Researcher: The target is a head-tail adaptor protein from Andrewesvirinae, and the nanobody's site consists mostly of strands, with a few loop residues.

Target sequence: MTQSGLLDRRIELGNIKWVTDDEGFQQQVFVPFAKPWAQIKNSEEPVEINDGKETVTVERVTFKIYYREGITKAMLVRYNKKEYQINGIFNPNFRNEYLILTASTENSRGNIASTGDQNG

Starting nanobody: EVQLVESGGGLVKPGGSLRLSCAASGRLFQFLPMAWFRQAPGKEREFVSAIGVNGGTSYADSVKGRFTISRDNAKNSLYLQMNSLRAEDTAVYYCAAARDLLAPVRPSKMAYWGQGTLVTVSS

Modeller: Every structure and effect here is predicted, and none rests on a binding measurement. Numbering is sequential along each chain, not an antibody scheme. Each variant is made from and compared with the template, the best design so far.

Researcher: What do F31H in CDR1 and L102I in CDR3 do together?

Modeller: Predicted affinity decreases. F31 lies against the target's V58, S104, T105 and E106, whereas histidine meets only Q85. Isoleucine keeps target E83 and trades F30 for I16 and L76. Losing the phenyl ring's packing may be the cost, but neither replacement is isolated.

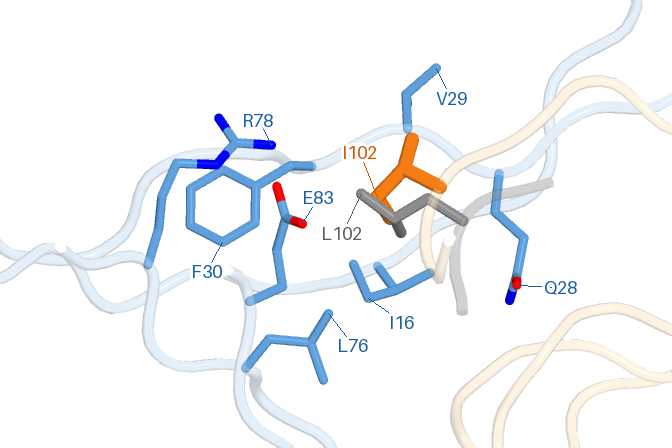
L102I near target I16, F30, L76 and E83, with the old side chain gray, the new orange and target residues blue. Only one of the repeated predictions is pictured each time, with dashes for its possible hydrogen bonds; some don't hold up in repeat predictions, and the text doesn't count them.

Researcher: And V105I with A111D, both in CDR3?

Modeller: The pair is computed to be favorable and joins the template. Isoleucine retains valine's contact with target W18 and backbone hydrogen bond to Q26, and adds packing against Q26. Position 111 has no steady target contact either way. The extra carbon may fill space, though the credit belongs to the pair.

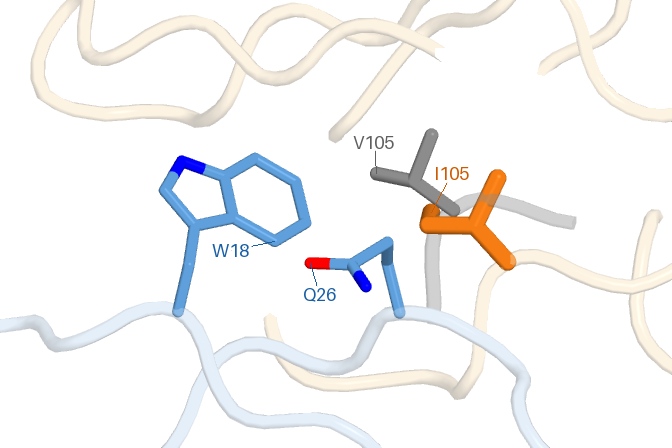
V105I beside target W18 and Q26.

Researcher: What about P104S in CDR3?

Modeller: It is expected to hurt. Proline rests on target Q27, while serine instead hydrogen-bonds to D21. That bond may not repay the lost packing and loop rigidity.

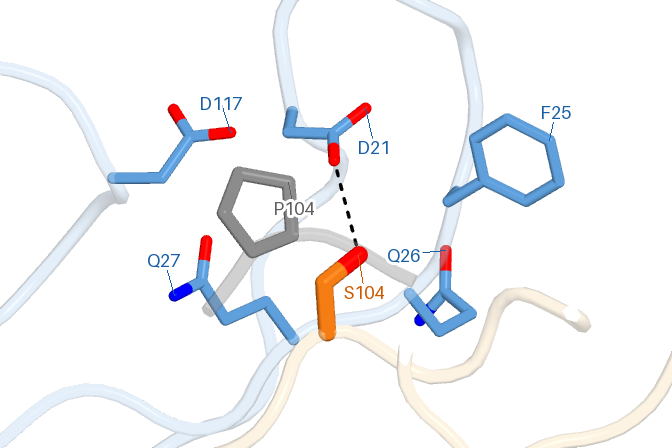
P104S with target D21 and Q27.

Researcher: How does G26M in CDR1 fare?

Modeller: It is predicted to be harmful. Methionine reaches target I49 and V56, but glycine's backbone hydrogen bond to target E54 disappears, as does the salt bridge from binder R27 to target E106. A side chain here seems to disturb the loop.

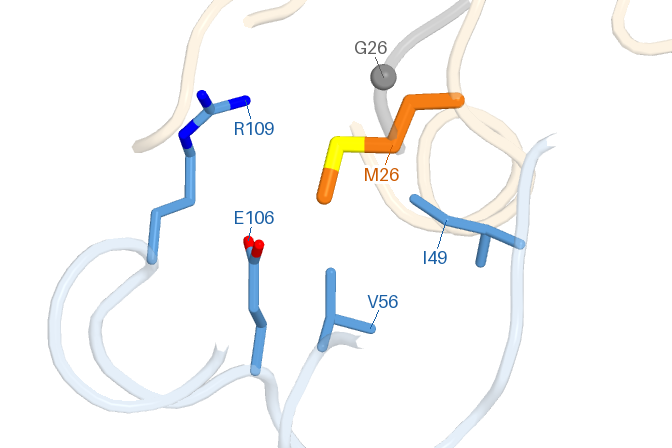
G26M near target I49 and V56, with the old binder laid onto the new pose.

Researcher: And F31M in CDR1?

Modeller: This replacement is computed to be unfavorable. In the template, F31 spans target V58, Q85, S104, T105 and E106; methionine keeps only S104. A flexible hydrophobic chain apparently cannot substitute for the broad, flat ring.

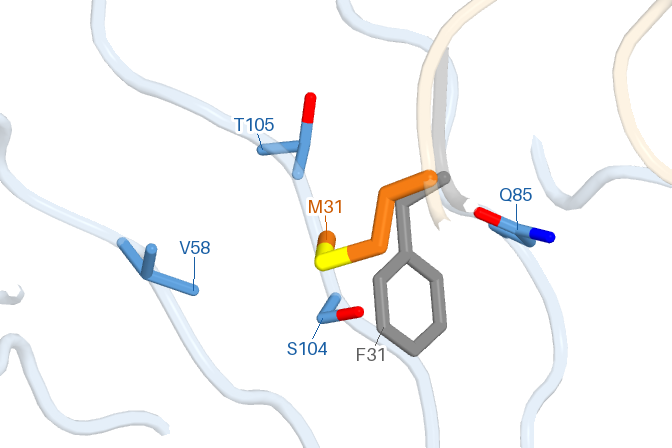
F31M near target V58, Q85 and S104, with the old binder overlaid on the new pose.

Researcher: What does G26L do?

Modeller: Predicted affinity decreases. Leucine finds no steady partner, and the bond to target E54 is lost. The pose shifts, bringing binder D100 near target E83, where the two negative charges may repel.

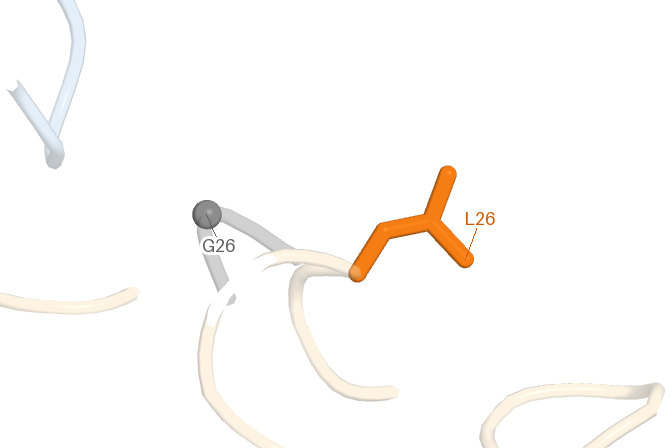
G26L, with the old binder laid onto the new pose.

Researcher: What about L102N in CDR3?

Modeller: It is predicted to be harmless, with no gain, so the template stays. Leucine's packing against target Q28 gives way to a backbone hydrogen bond with Q27. Other contacts come and go, and the exchanges may roughly cancel.

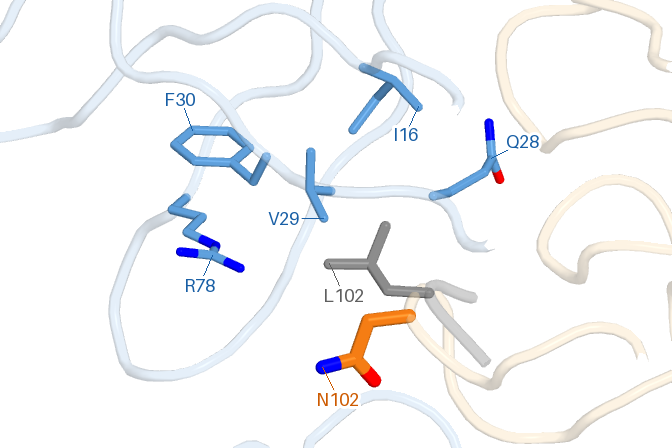
L102N among target I16, Q28, V29 and F30.

Researcher: And P107N, further along CDR3?

Modeller: This variant is expected to hurt. Proline only grazes target F25, and asparagine makes no lasting contact. The contacts explain little; proline may support the loop's shape.

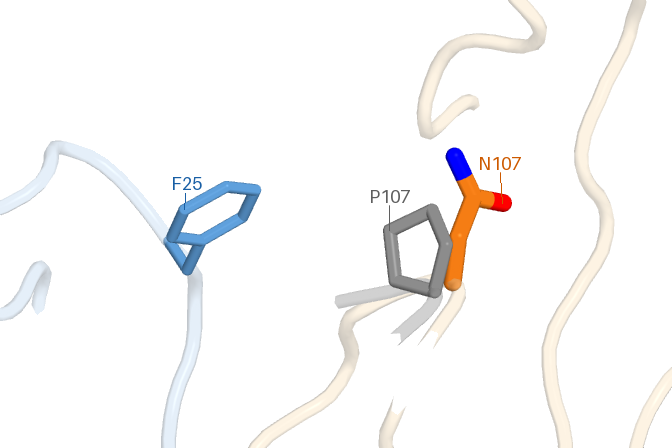
P107N beside target F25.

Researcher: How does G26P compare?

Modeller: Predicted affinity decreases sharply. Proline meets target I49, but the E54 bond goes and the pose shifts. Binder R27 loses its salt bridge, and binder L28 leaves target V47 and V56. With methionine and leucine also unfavorable, the loop probably needs glycine's backbone freedom, which proline restricts most.

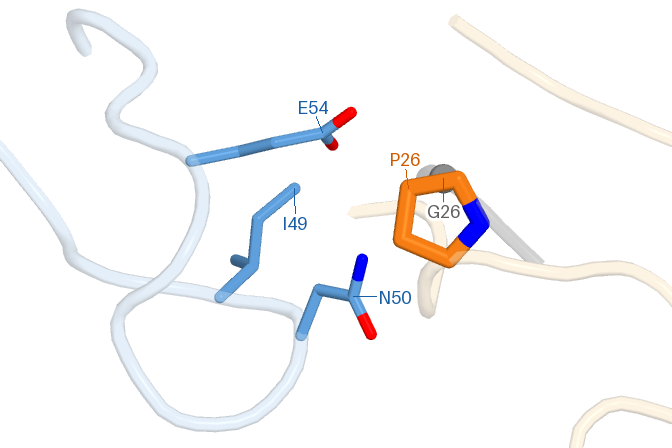
G26P near target I49, N50 and E54, with the old binder overlaid on the new pose.

Researcher: What happens with F31S?

Modeller: It is predicted to be harmful. Serine's backbone hydrogen-bonds to target Q85, but all the ring's packing is gone and the binder shifts. As with histidine and methionine, the likely problem is poorer coverage of this patch.

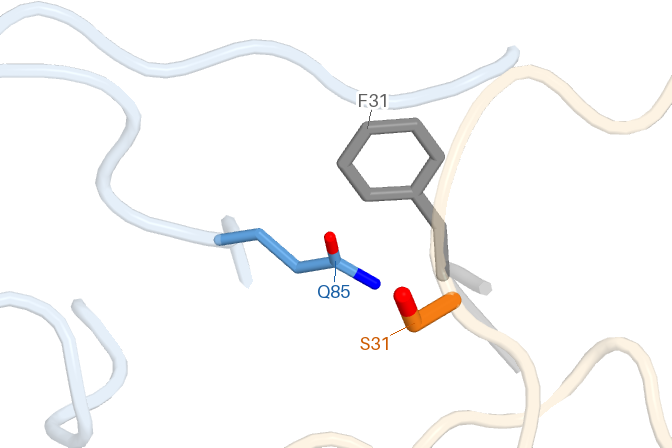
F31S beside target Q85, with the old binder laid onto the new pose.

Researcher: And L102F?

Modeller: Predicted affinity increases, and this becomes the template. Where leucine leans on target Q28, phenylalanine reaches I16, Q28, V29, F30 and E83, with a backbone hydrogen bond to Q27. The larger ring seems to cover a partly hydrophobic surface that leucine and asparagine leave underused.

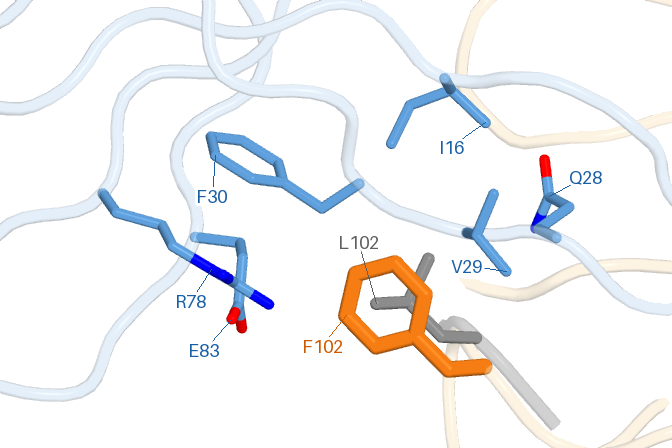
L102F among target I16, Q28, V29, F30 and E83.

Researcher: What about G52I in CDR2?

Modeller: It is computed to be unfavorable. Glycine just brushes target W18 and Q28, while isoleucine presses against both and I16. However, binder G56 loses its backbone hydrogen bond to target W18, and binder S58 its packing against Q26. The added bulk may crowd a close fit.

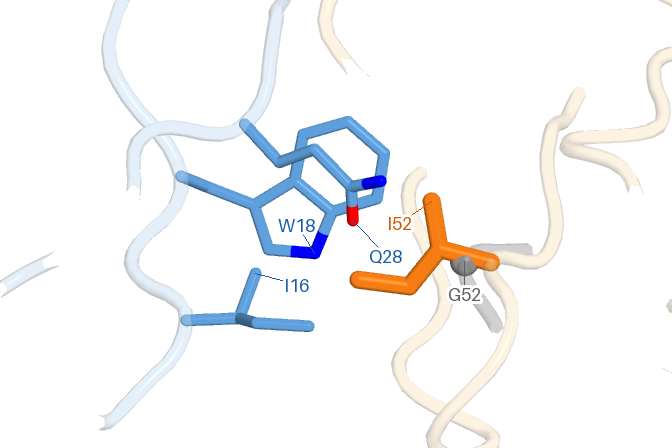
G52I with target I16, W18 and Q28.

Researcher: How does P33T in CDR1 fare?

Modeller: It is expected to help and is carried forward. Proline scarcely reaches target Q28; threonine hydrogen-bonds to it and packs against W18. Having both a hydroxyl and a methyl plausibly suits this amide and aromatic pair. The pose shifts, and binder G26's hydrogen bond and R27's salt bridge are lost, so neither appears indispensable.

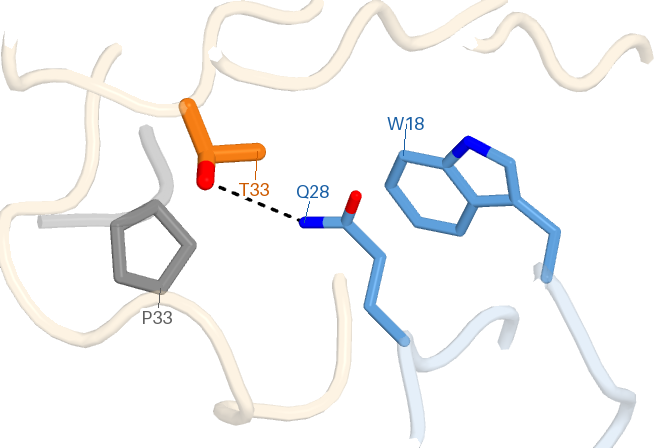
P33T beside target W18 and Q28.

Researcher: What of L28V in CDR1 with S58W in CDR2?

Modeller: Together they are predicted to be harmful. Valine keeps target V56 but loses leucine's contact with E106. Tryptophan meets the same target residues as serine, W18 and Q26. Elsewhere, binder T33 leaves target W18, and binder R99 loses its salt bridge to target E106. Either replacement could be responsible.

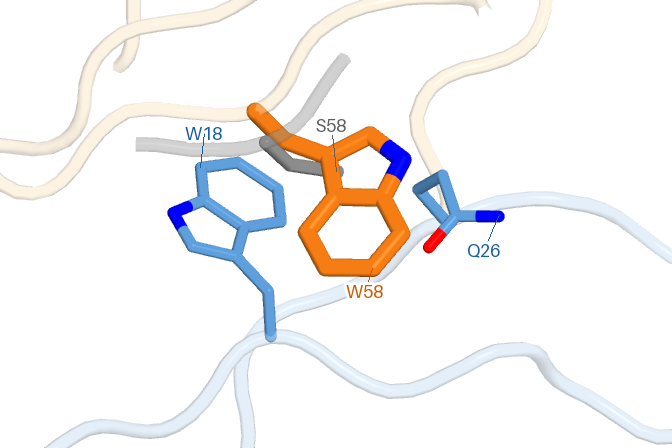
S58W beside target W18 and Q26.

Researcher: And R27K in CDR1 with R106I in CDR3?

Modeller: Predicted affinity is about unchanged, and the template stays. Arginine 27 rests on target V47, while lysine only skims E48. Isoleucine 106 keeps target F25 but gives up the salt bridge to E23. This suggests that the lost arginine contacts contribute little, although opposing effects could cancel.

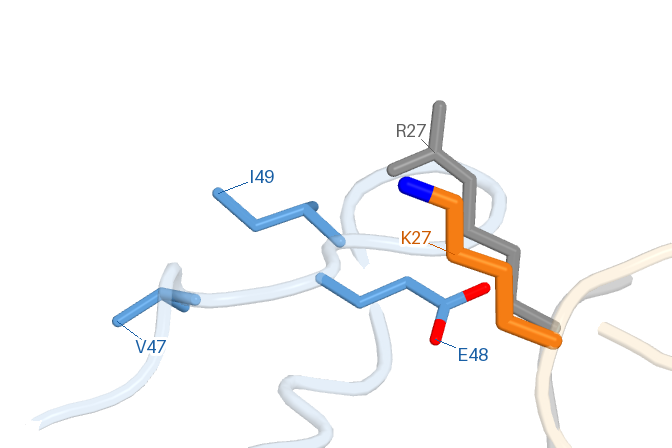
R27K near target V47, E48 and I49.

Researcher: What does G52L do?

Modeller: It is computed to be strongly unfavorable. Leucine fills in against target I16, W18 and Q28, where glycine makes little contact, but binder T33 loses W18 and binder L28 loses E106. As with isoleucine, the side chain appears to gain contacts at its neighbors' expense.

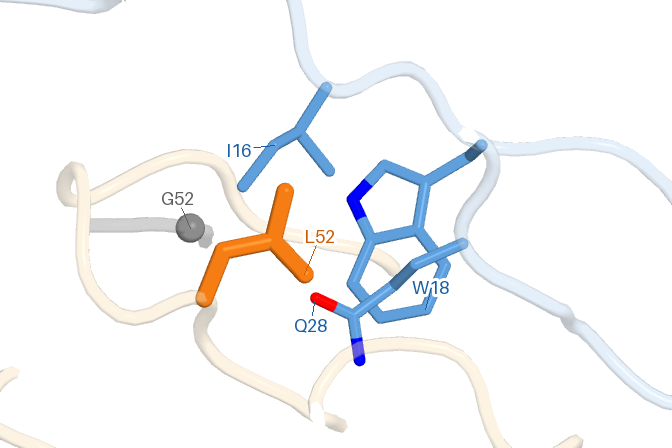
G52L with target I16, W18 and Q28.

Researcher: And N54F in CDR2?

Modeller: It is predicted to be neutral and is not kept. Both side chains contact target I16 and A74, and the ring adds K73, M75, L76 and Q85. It also gives up asparagine's hydrogen bond to the A74 backbone, which may offset the wider packing.

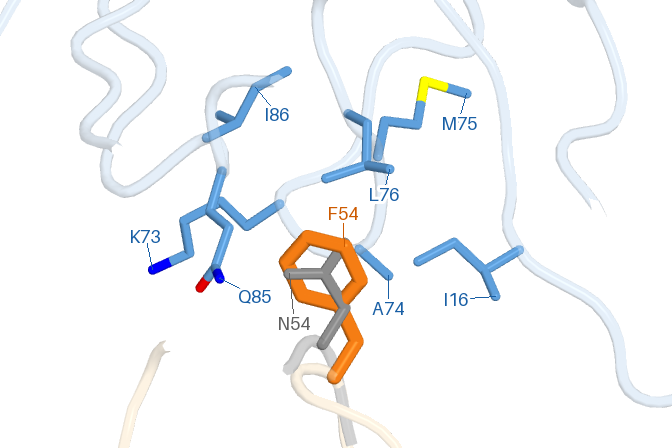
N54F among target I16, K73, A74, M75, L76 and Q85.

Researcher: Which design is best overall?

Modeller: The one carrying V105I, A111D, L102F and P33T. Its predicted binding is far better than the start's, and its interface is modelled with confidence.

Its sequence: EVQLVESGGGLVKPGGSLRLSCAASGRLFQFLTMAWFRQAPGKEREFVSAIGVNGGTSYADSVKGRFTISRDNAKNSLYLQMNSLRAEDTAVYYCAAARDLFAPIRPSKMDYWGQGTLVTVSS

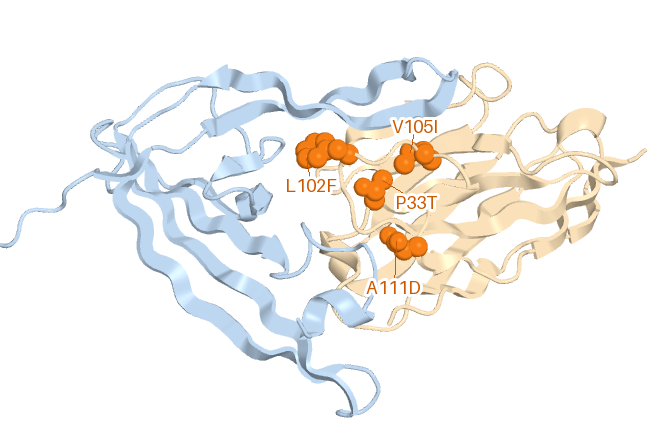
The final complex, with the target pale blue, the binder pale orange and side chains that differ from the start as orange spheres.

Researcher: What does this target want from a binder?

Modeller: The predictions favor two phenylalanines on the binder: F31 across target V58, Q85 and S104 to E106, and F102 over target I16, Q28 to F30 and E83. Around target W18, they favor threonine at binder position 33, bonding to target Q28, and isoleucine at 105, against target Q26, though that replacement is only assessed alongside D111.

They also favor keeping the binder's glycines at 26 and 52 and prolines at 104 and 107, probably for loop shape and close fit. Position 54 accepts a polar or an aromatic side chain, and R27K with R106I is tolerated. Avoid shrinking F31, combining L28V with S58W, or adding bulk at those glycines, where predicted affinity falls even when the new side chain gains contacts.